# Tuning a minibinder against a DUF2087 protein

The starting design is a helical minibinder that rests its first and third helices against a DUF2087 domain-containing protein from Proteinivorax.

Target: MNEIFETTQAQQEKIIKNYFEENEKLKLKQMPAKQKRKAVILKRIAEEFNPDSKYTEKEVNDLIENIYPDYVTIRRYLIEFGFMERTKDGSKYWIKR

Starting design: MSEIERMIDNMIESILDAYENDQISDKEFKKQMKSVMDLLEKHPEVRDKFYKKYAVDFGLVNQ

Co-folded model of the target and the binder:
Amino acid sequence: MNEIFETTQAQQEKIIKNYFEENEKLKLKQMPAKQKRKAVILKRIAEEFNPDSKYTEKEVNDLIENIYPDYVTIRRYLIEFGFMERTKDGSKYWIKR
Amino acid sequence: MSEIERMIDNMIESILDAYENDQISDKEFKKQMKSVMDLLEKHPEVRDKFYKKYAVDFGLVNQ
């Protein structure tokens, strides 16, 4: 979360253009190493979720897998960077307001 | 981590930051990344690591 404030909208758009293939479907080419670029990537992935919905872990996994094959890592990052929240038992996930 | 690895990593990160901030043109970005690739050829012990780590960014050189 804090890392996203280290980039402007213009910088974010350039990072997204470089790291995603935006054909008909959103595909991430590679997860960058630096935290600020990770935050930009994760913010873009989070926008694919409906903020008014609650998801099961499988639904989150399936959505992310369409974007990037290592969905476990992305799902964990979405929680750790503060883009998503979940119940303690992992039964429900949702976009953090 | 070795001094050469740290130096090359810092060079690449500086170039990426400048590019993302529109401080260098696409042409200048490609030129500077090409210079890093030339340097990596002189350091084969770390070359493959950096090509893997920055695969997307090096891919932009040929566009």

On binder helix 1, E13, D17 and E20 form salt bridges with a basic patch made of target K34, K36 and R37. In the following loop, D22 pairs with target K14, while helix 3 meets target N18, Y19, K29 and Q30.

All structures and effects on binding here are computed, not measured. Each round mutates the incumbent, the best design so far.

## Round 1

Problem: How should L60I rank against the starting design in predicted binding?

Solution: About level. On helix 3, leucine rests against target N18, whereas isoleucine finds no lasting contact. Binder V56 and D57 pick up N18, which may compensate. L60 stays.

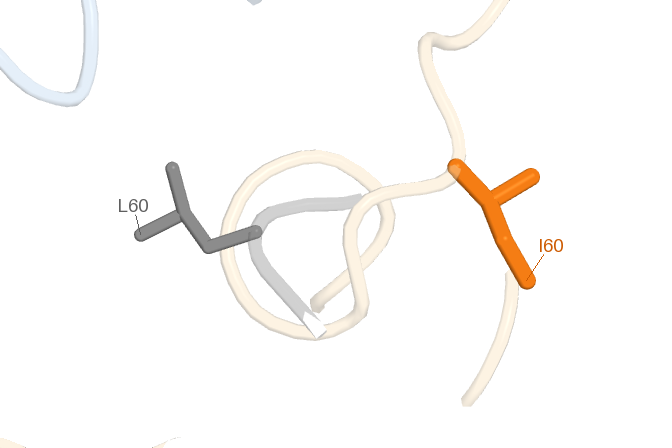
L60I, with the old binder laid onto the new pose, the old side chain gray and the new orange; target residues, blue in close-ups, are too distant to appear. Here and below, any dashes link polar atoms that lie close in one sampled model; the text counts only contacts that most of the models share.

## Round 2

Problem: Is K53M predicted to bind more strongly or more weakly than the incumbent?

Solution: More strongly. This helix 3 position trades a backbone hydrogen bond with target Q30 for packing against target A33, and binder D9 gains a salt bridge to target K34. Methionine plausibly suits the nonpolar alanine while removing positive charge near a basic surface. K53M is carried forward.

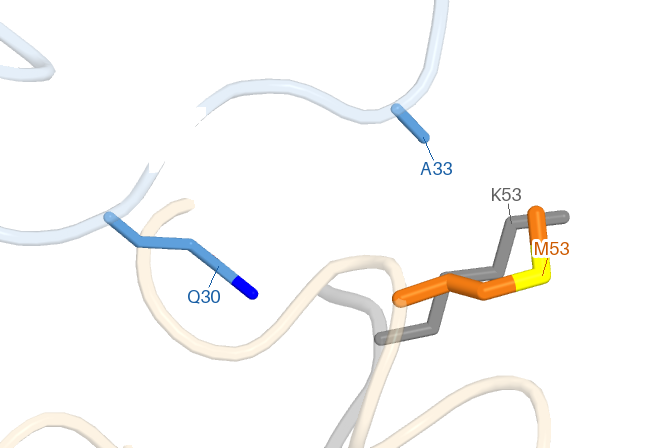
K53M with target Q30 and A33.

## Round 3

Problem: Would E20D leave predicted binding unaffected?

Solution: No, it would drop. Aspartate on helix 1 keeps the salt bridge to target R37 and the contact with target I15, but no longer packs against R37. Glutamate's extra methylene seems to matter, and E20 stays.

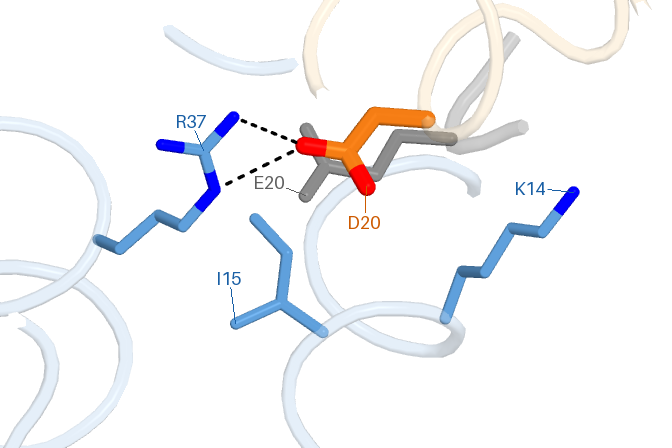
E20D with target K14, I15 and R37.

## Round 4

Problem: Where should K27S rank against the incumbent in modelled binding?

Solution: About level. Neither lysine nor serine at this helix 2 position touches the target consistently, which probably explains the indifference. K27 stays.

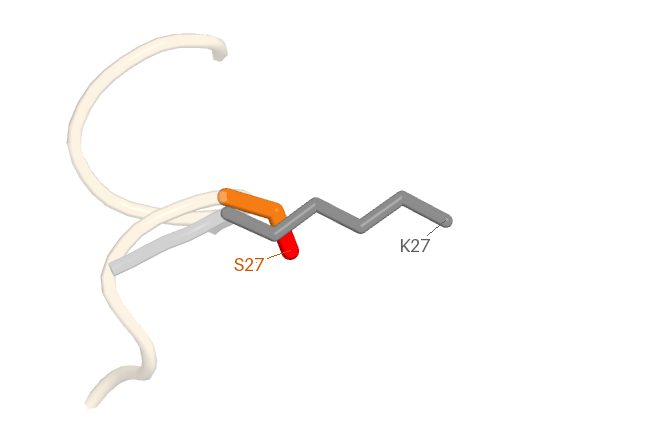
K27S, with no target residue near enough to draw.

## Round 5

Problem: Is D57E expected to make a stronger binder or a weaker one?

Solution: A stronger one. On helix 3, aspartate hydrogen-bonds to target N18 and Y19. Glutamate keeps the bond to Y19 and also packs against it. Its longer reach may outweigh the contacts that binder A55 and V56 lose with target Q30. D57E is carried forward.

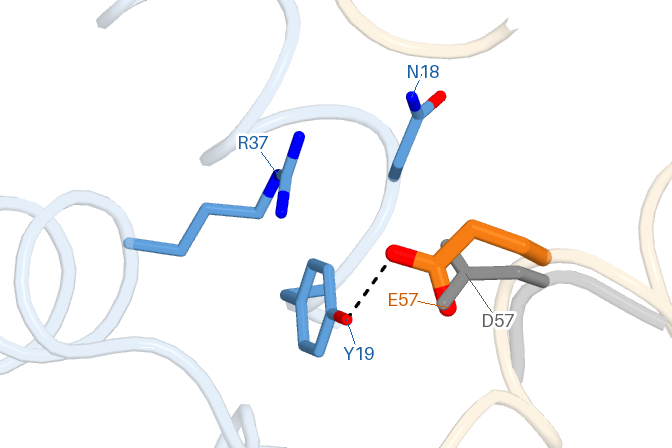
D57E with target N18, Y19 and R37.

## Round 6

Problem: Is it true that E13D would leave computed binding unchanged?

Solution: Yes, essentially. Both acids on helix 1 lie against target K34 and pair with target R37. Aspartate adds a salt bridge to target K36 without evident benefit, suggesting that either length serves. E13 stays.

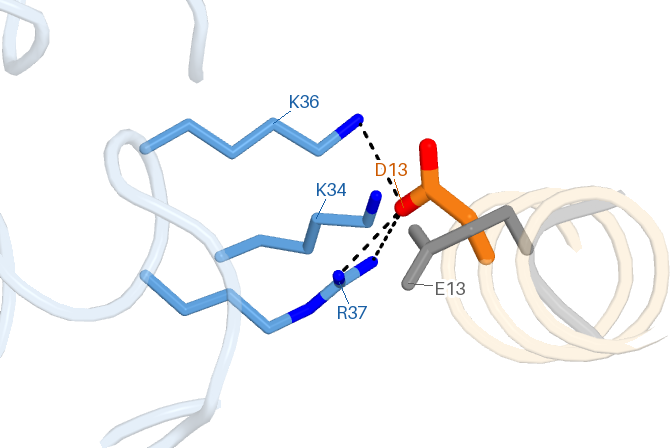
E13D with target K34, K36 and R37.

## Round 7

Problem: How should E13F rank against the incumbent in predicted binding?

Solution: Far below it. Phenylalanine cannot replace glutamate's salt bridge to target R37, and the variant has no reliable placement on the target. An uncharged ring probably suits this basic patch poorly. E13 stays.

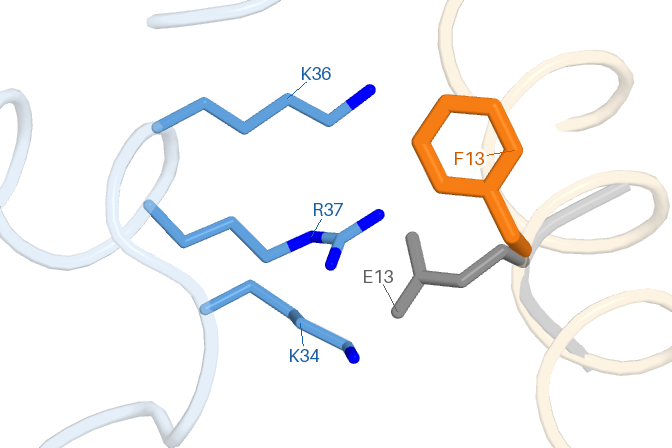
E13F laid onto the earlier design's pose, with target K34, K36 and R37.

## Round 8

Problem: Does E13K give a stronger or a weaker modelled binder than the incumbent?

Solution: A much weaker one. Lysine puts positive charge where glutamate met target K34 and R37. Repulsion is the likely cause, although the complex is too uncertain to show new contacts. The mutation is dropped.

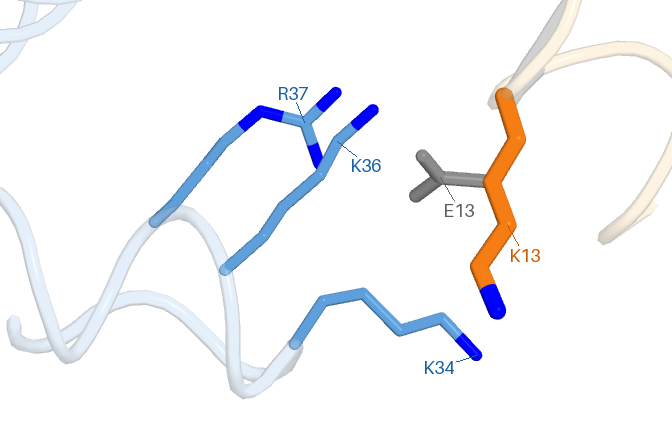
E13K overlaid on the earlier design's pose, with target K34, K36 and R37.

## Round 9

Problem: Would predicted binding be unaffected by D22N?

Solution: No, it would rise. The loop's salt bridge to target K14 becomes a hydrogen bond. Meanwhile, binder E20 gains packing against target Q11 and K14, and binder E13 gains a salt bridge to target K36. The neutral amide may let helix 1 settle more favorably. D22N is carried forward.

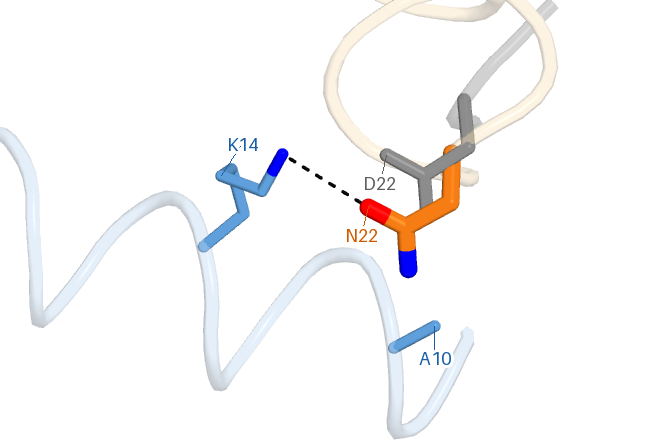
D22N with target A10 and K14.

## Round 10

Problem: Where does E57D fall relative to the incumbent in computed binding?

Solution: Far below it. Aspartate hydrogen-bonds to target N18 and Y19 but gives up the packing on that tyrosine. The helix 1 contacts gained in round 9 also vanish, though others form. Together with round 5, this suggests that reach is worth more here than an added hydrogen bond. E57 stays.

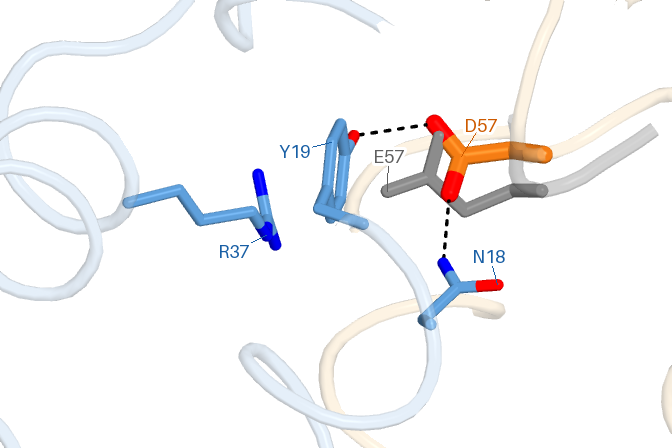
E57D with target N18, Y19 and R37.

## Round 11

Problem: Which better describes the prediction for E57K, stronger binding or weaker?

Solution: Much weaker. The carboxylate that bonded to target Y19 is gone, and no dependable binding arrangement emerges. Lysine cannot accept a hydrogen bond through its charged tip and may be repelled by nearby target R37. The incumbent stands.

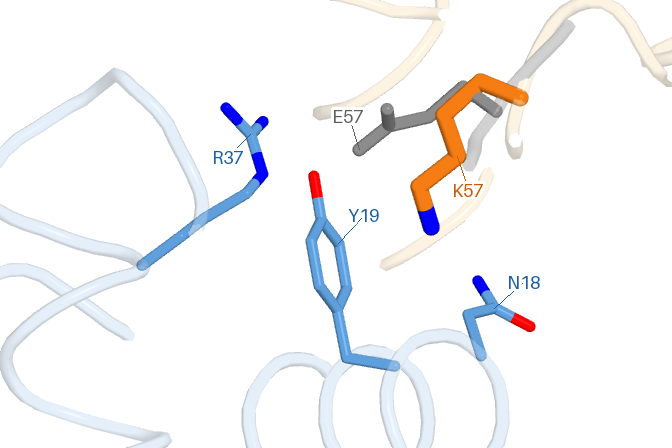
E57K laid onto the earlier design's pose, with target N18, Y19 and R37.

## Round 12

Problem: Is it true that M53F would leave modelled binding unaffected?

Solution: No, it would drop. Both side chains rest against target A33, so the contacts do not explain the loss. Flexible methionine may simply fit better than a rigid ring. M53 stays.

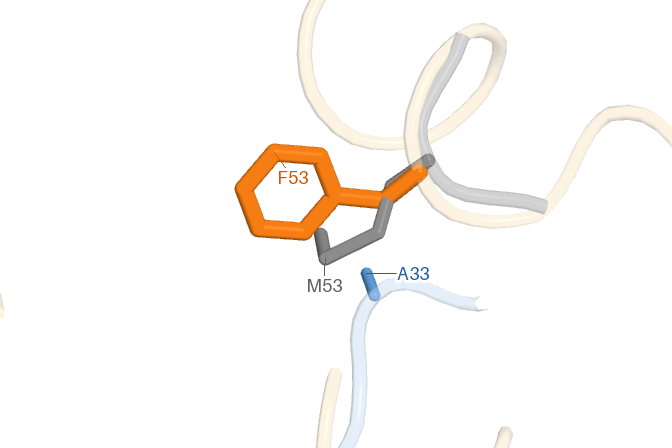
M53F with target A33.

## Round 13

Problem: How should E20R rank against the incumbent in expected binding?

Solution: Far below it. Glutamate hydrogen-bonds to target Q11, packs against target Q11, K14 and I15, and pairs with target R37. With arginine, the binder's position becomes uncertain, probably because a bulky cation is unwelcome between K14 and R37. E20 stays.

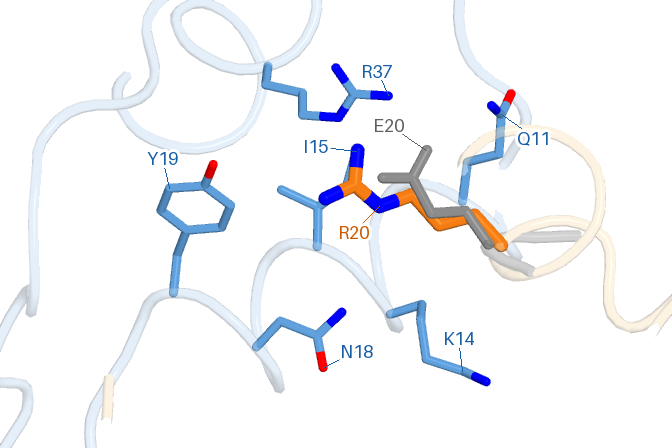
E20R laid onto the earlier design's pose, with target residues including Q11, K14, I15 and R37.

## Round 14

Problem: Is L60Q predicted to strengthen or weaken binding?

Solution: To weaken it greatly. Packing against target N18 gives way to a hydrogen bond, and helix 1 loses the contacts gained in round 9. Since isoleucine was tolerated earlier without a lasting target contact, nonpolar character may matter more than touching N18. L60 stays.

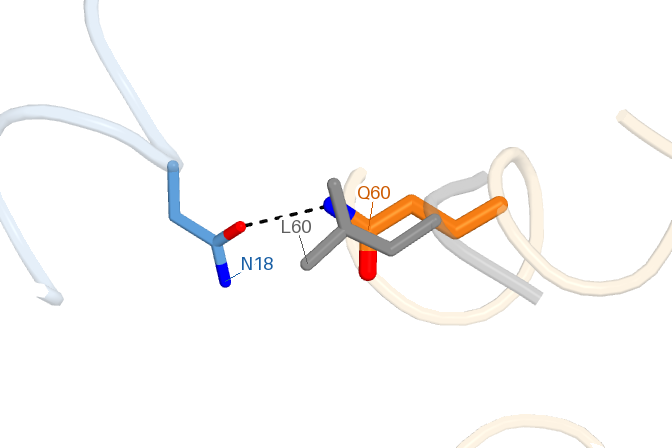
L60Q with target N18.

## Round 15

Problem: Would E13W leave computed binding as it is?

Solution: No, it would drop sharply. Tryptophan removes the charge that paired with target K36 and R37, and the variant cannot be placed with confidence. As with phenylalanine, lost charge and added bulk may both contribute. E13 stays.

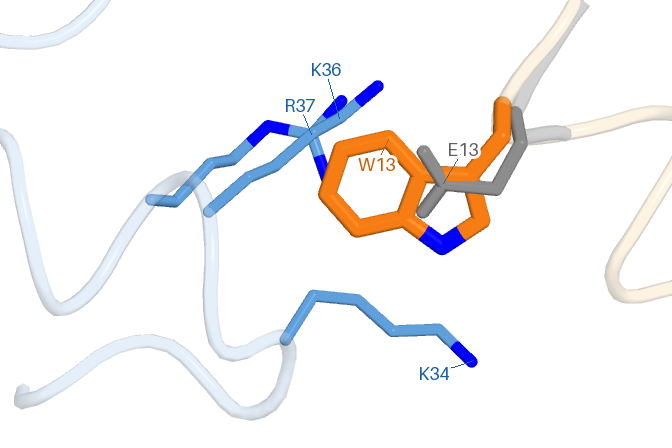
E13W overlaid on the earlier design's pose, with target K34, K36 and R37.

## Round 16

Problem: Where should N22Q rank against the incumbent in predicted binding?

Solution: Below it. Glutamine loses the hydrogen bond to target K14 and only grazes target A10, while the helix 1 contacts from round 9 disappear. The longer amide seems to fit this loop less well. N22 stays.

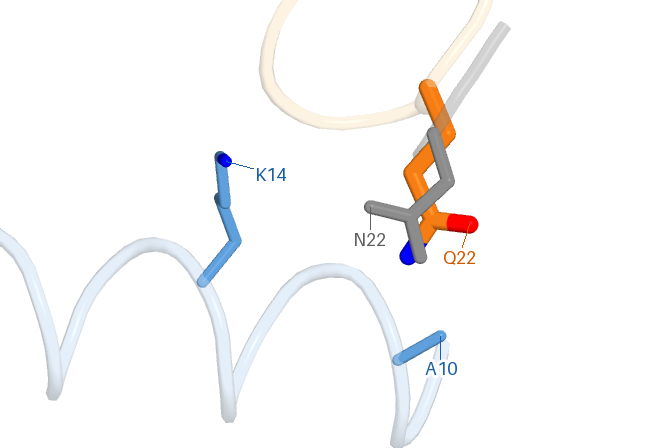
N22Q with target A10 and K14.

## The resulting design

The best design carries K53M, D57E and D22N. It is predicted to bind far better than the start, and its interface is modelled with confidence.

Final design: MSEIERMIDNMIESILDAYENNQISDKEFKKQMKSVMDLLEKHPEVRDKFYKMYAVEFGLVNQ

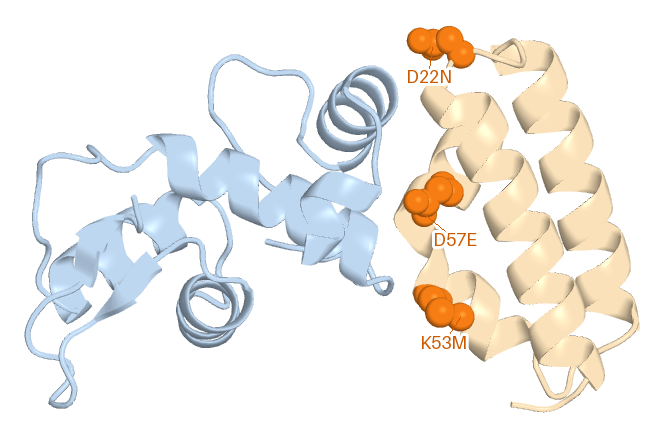
The final complex, with the target pale blue, the binder pale orange and the side chains changed by D22N, K53M and D57E as orange spheres.

## What this target wants

The predictions favor an acidic face on binder helix 1, where D9, E13, D17 and E20 meet target K34, K36 and R37. Position 13 accepts either acid, while position 20 prefers glutamate, which also reaches target Q11, K14 and I15. At loop position 22, a short neutral amide does best against target K14.

On helix 3, they favor methionine at 53 against target A33, glutamate at 57 against target Y19, and a nonpolar side chain at 60 near target N18.

The choices to avoid, by these predictions, are positive charge at binder positions 13, 20 and 57, aromatic rings at 13 and 53, aspartate at 20 and 57, and glutamine at 22 and 60.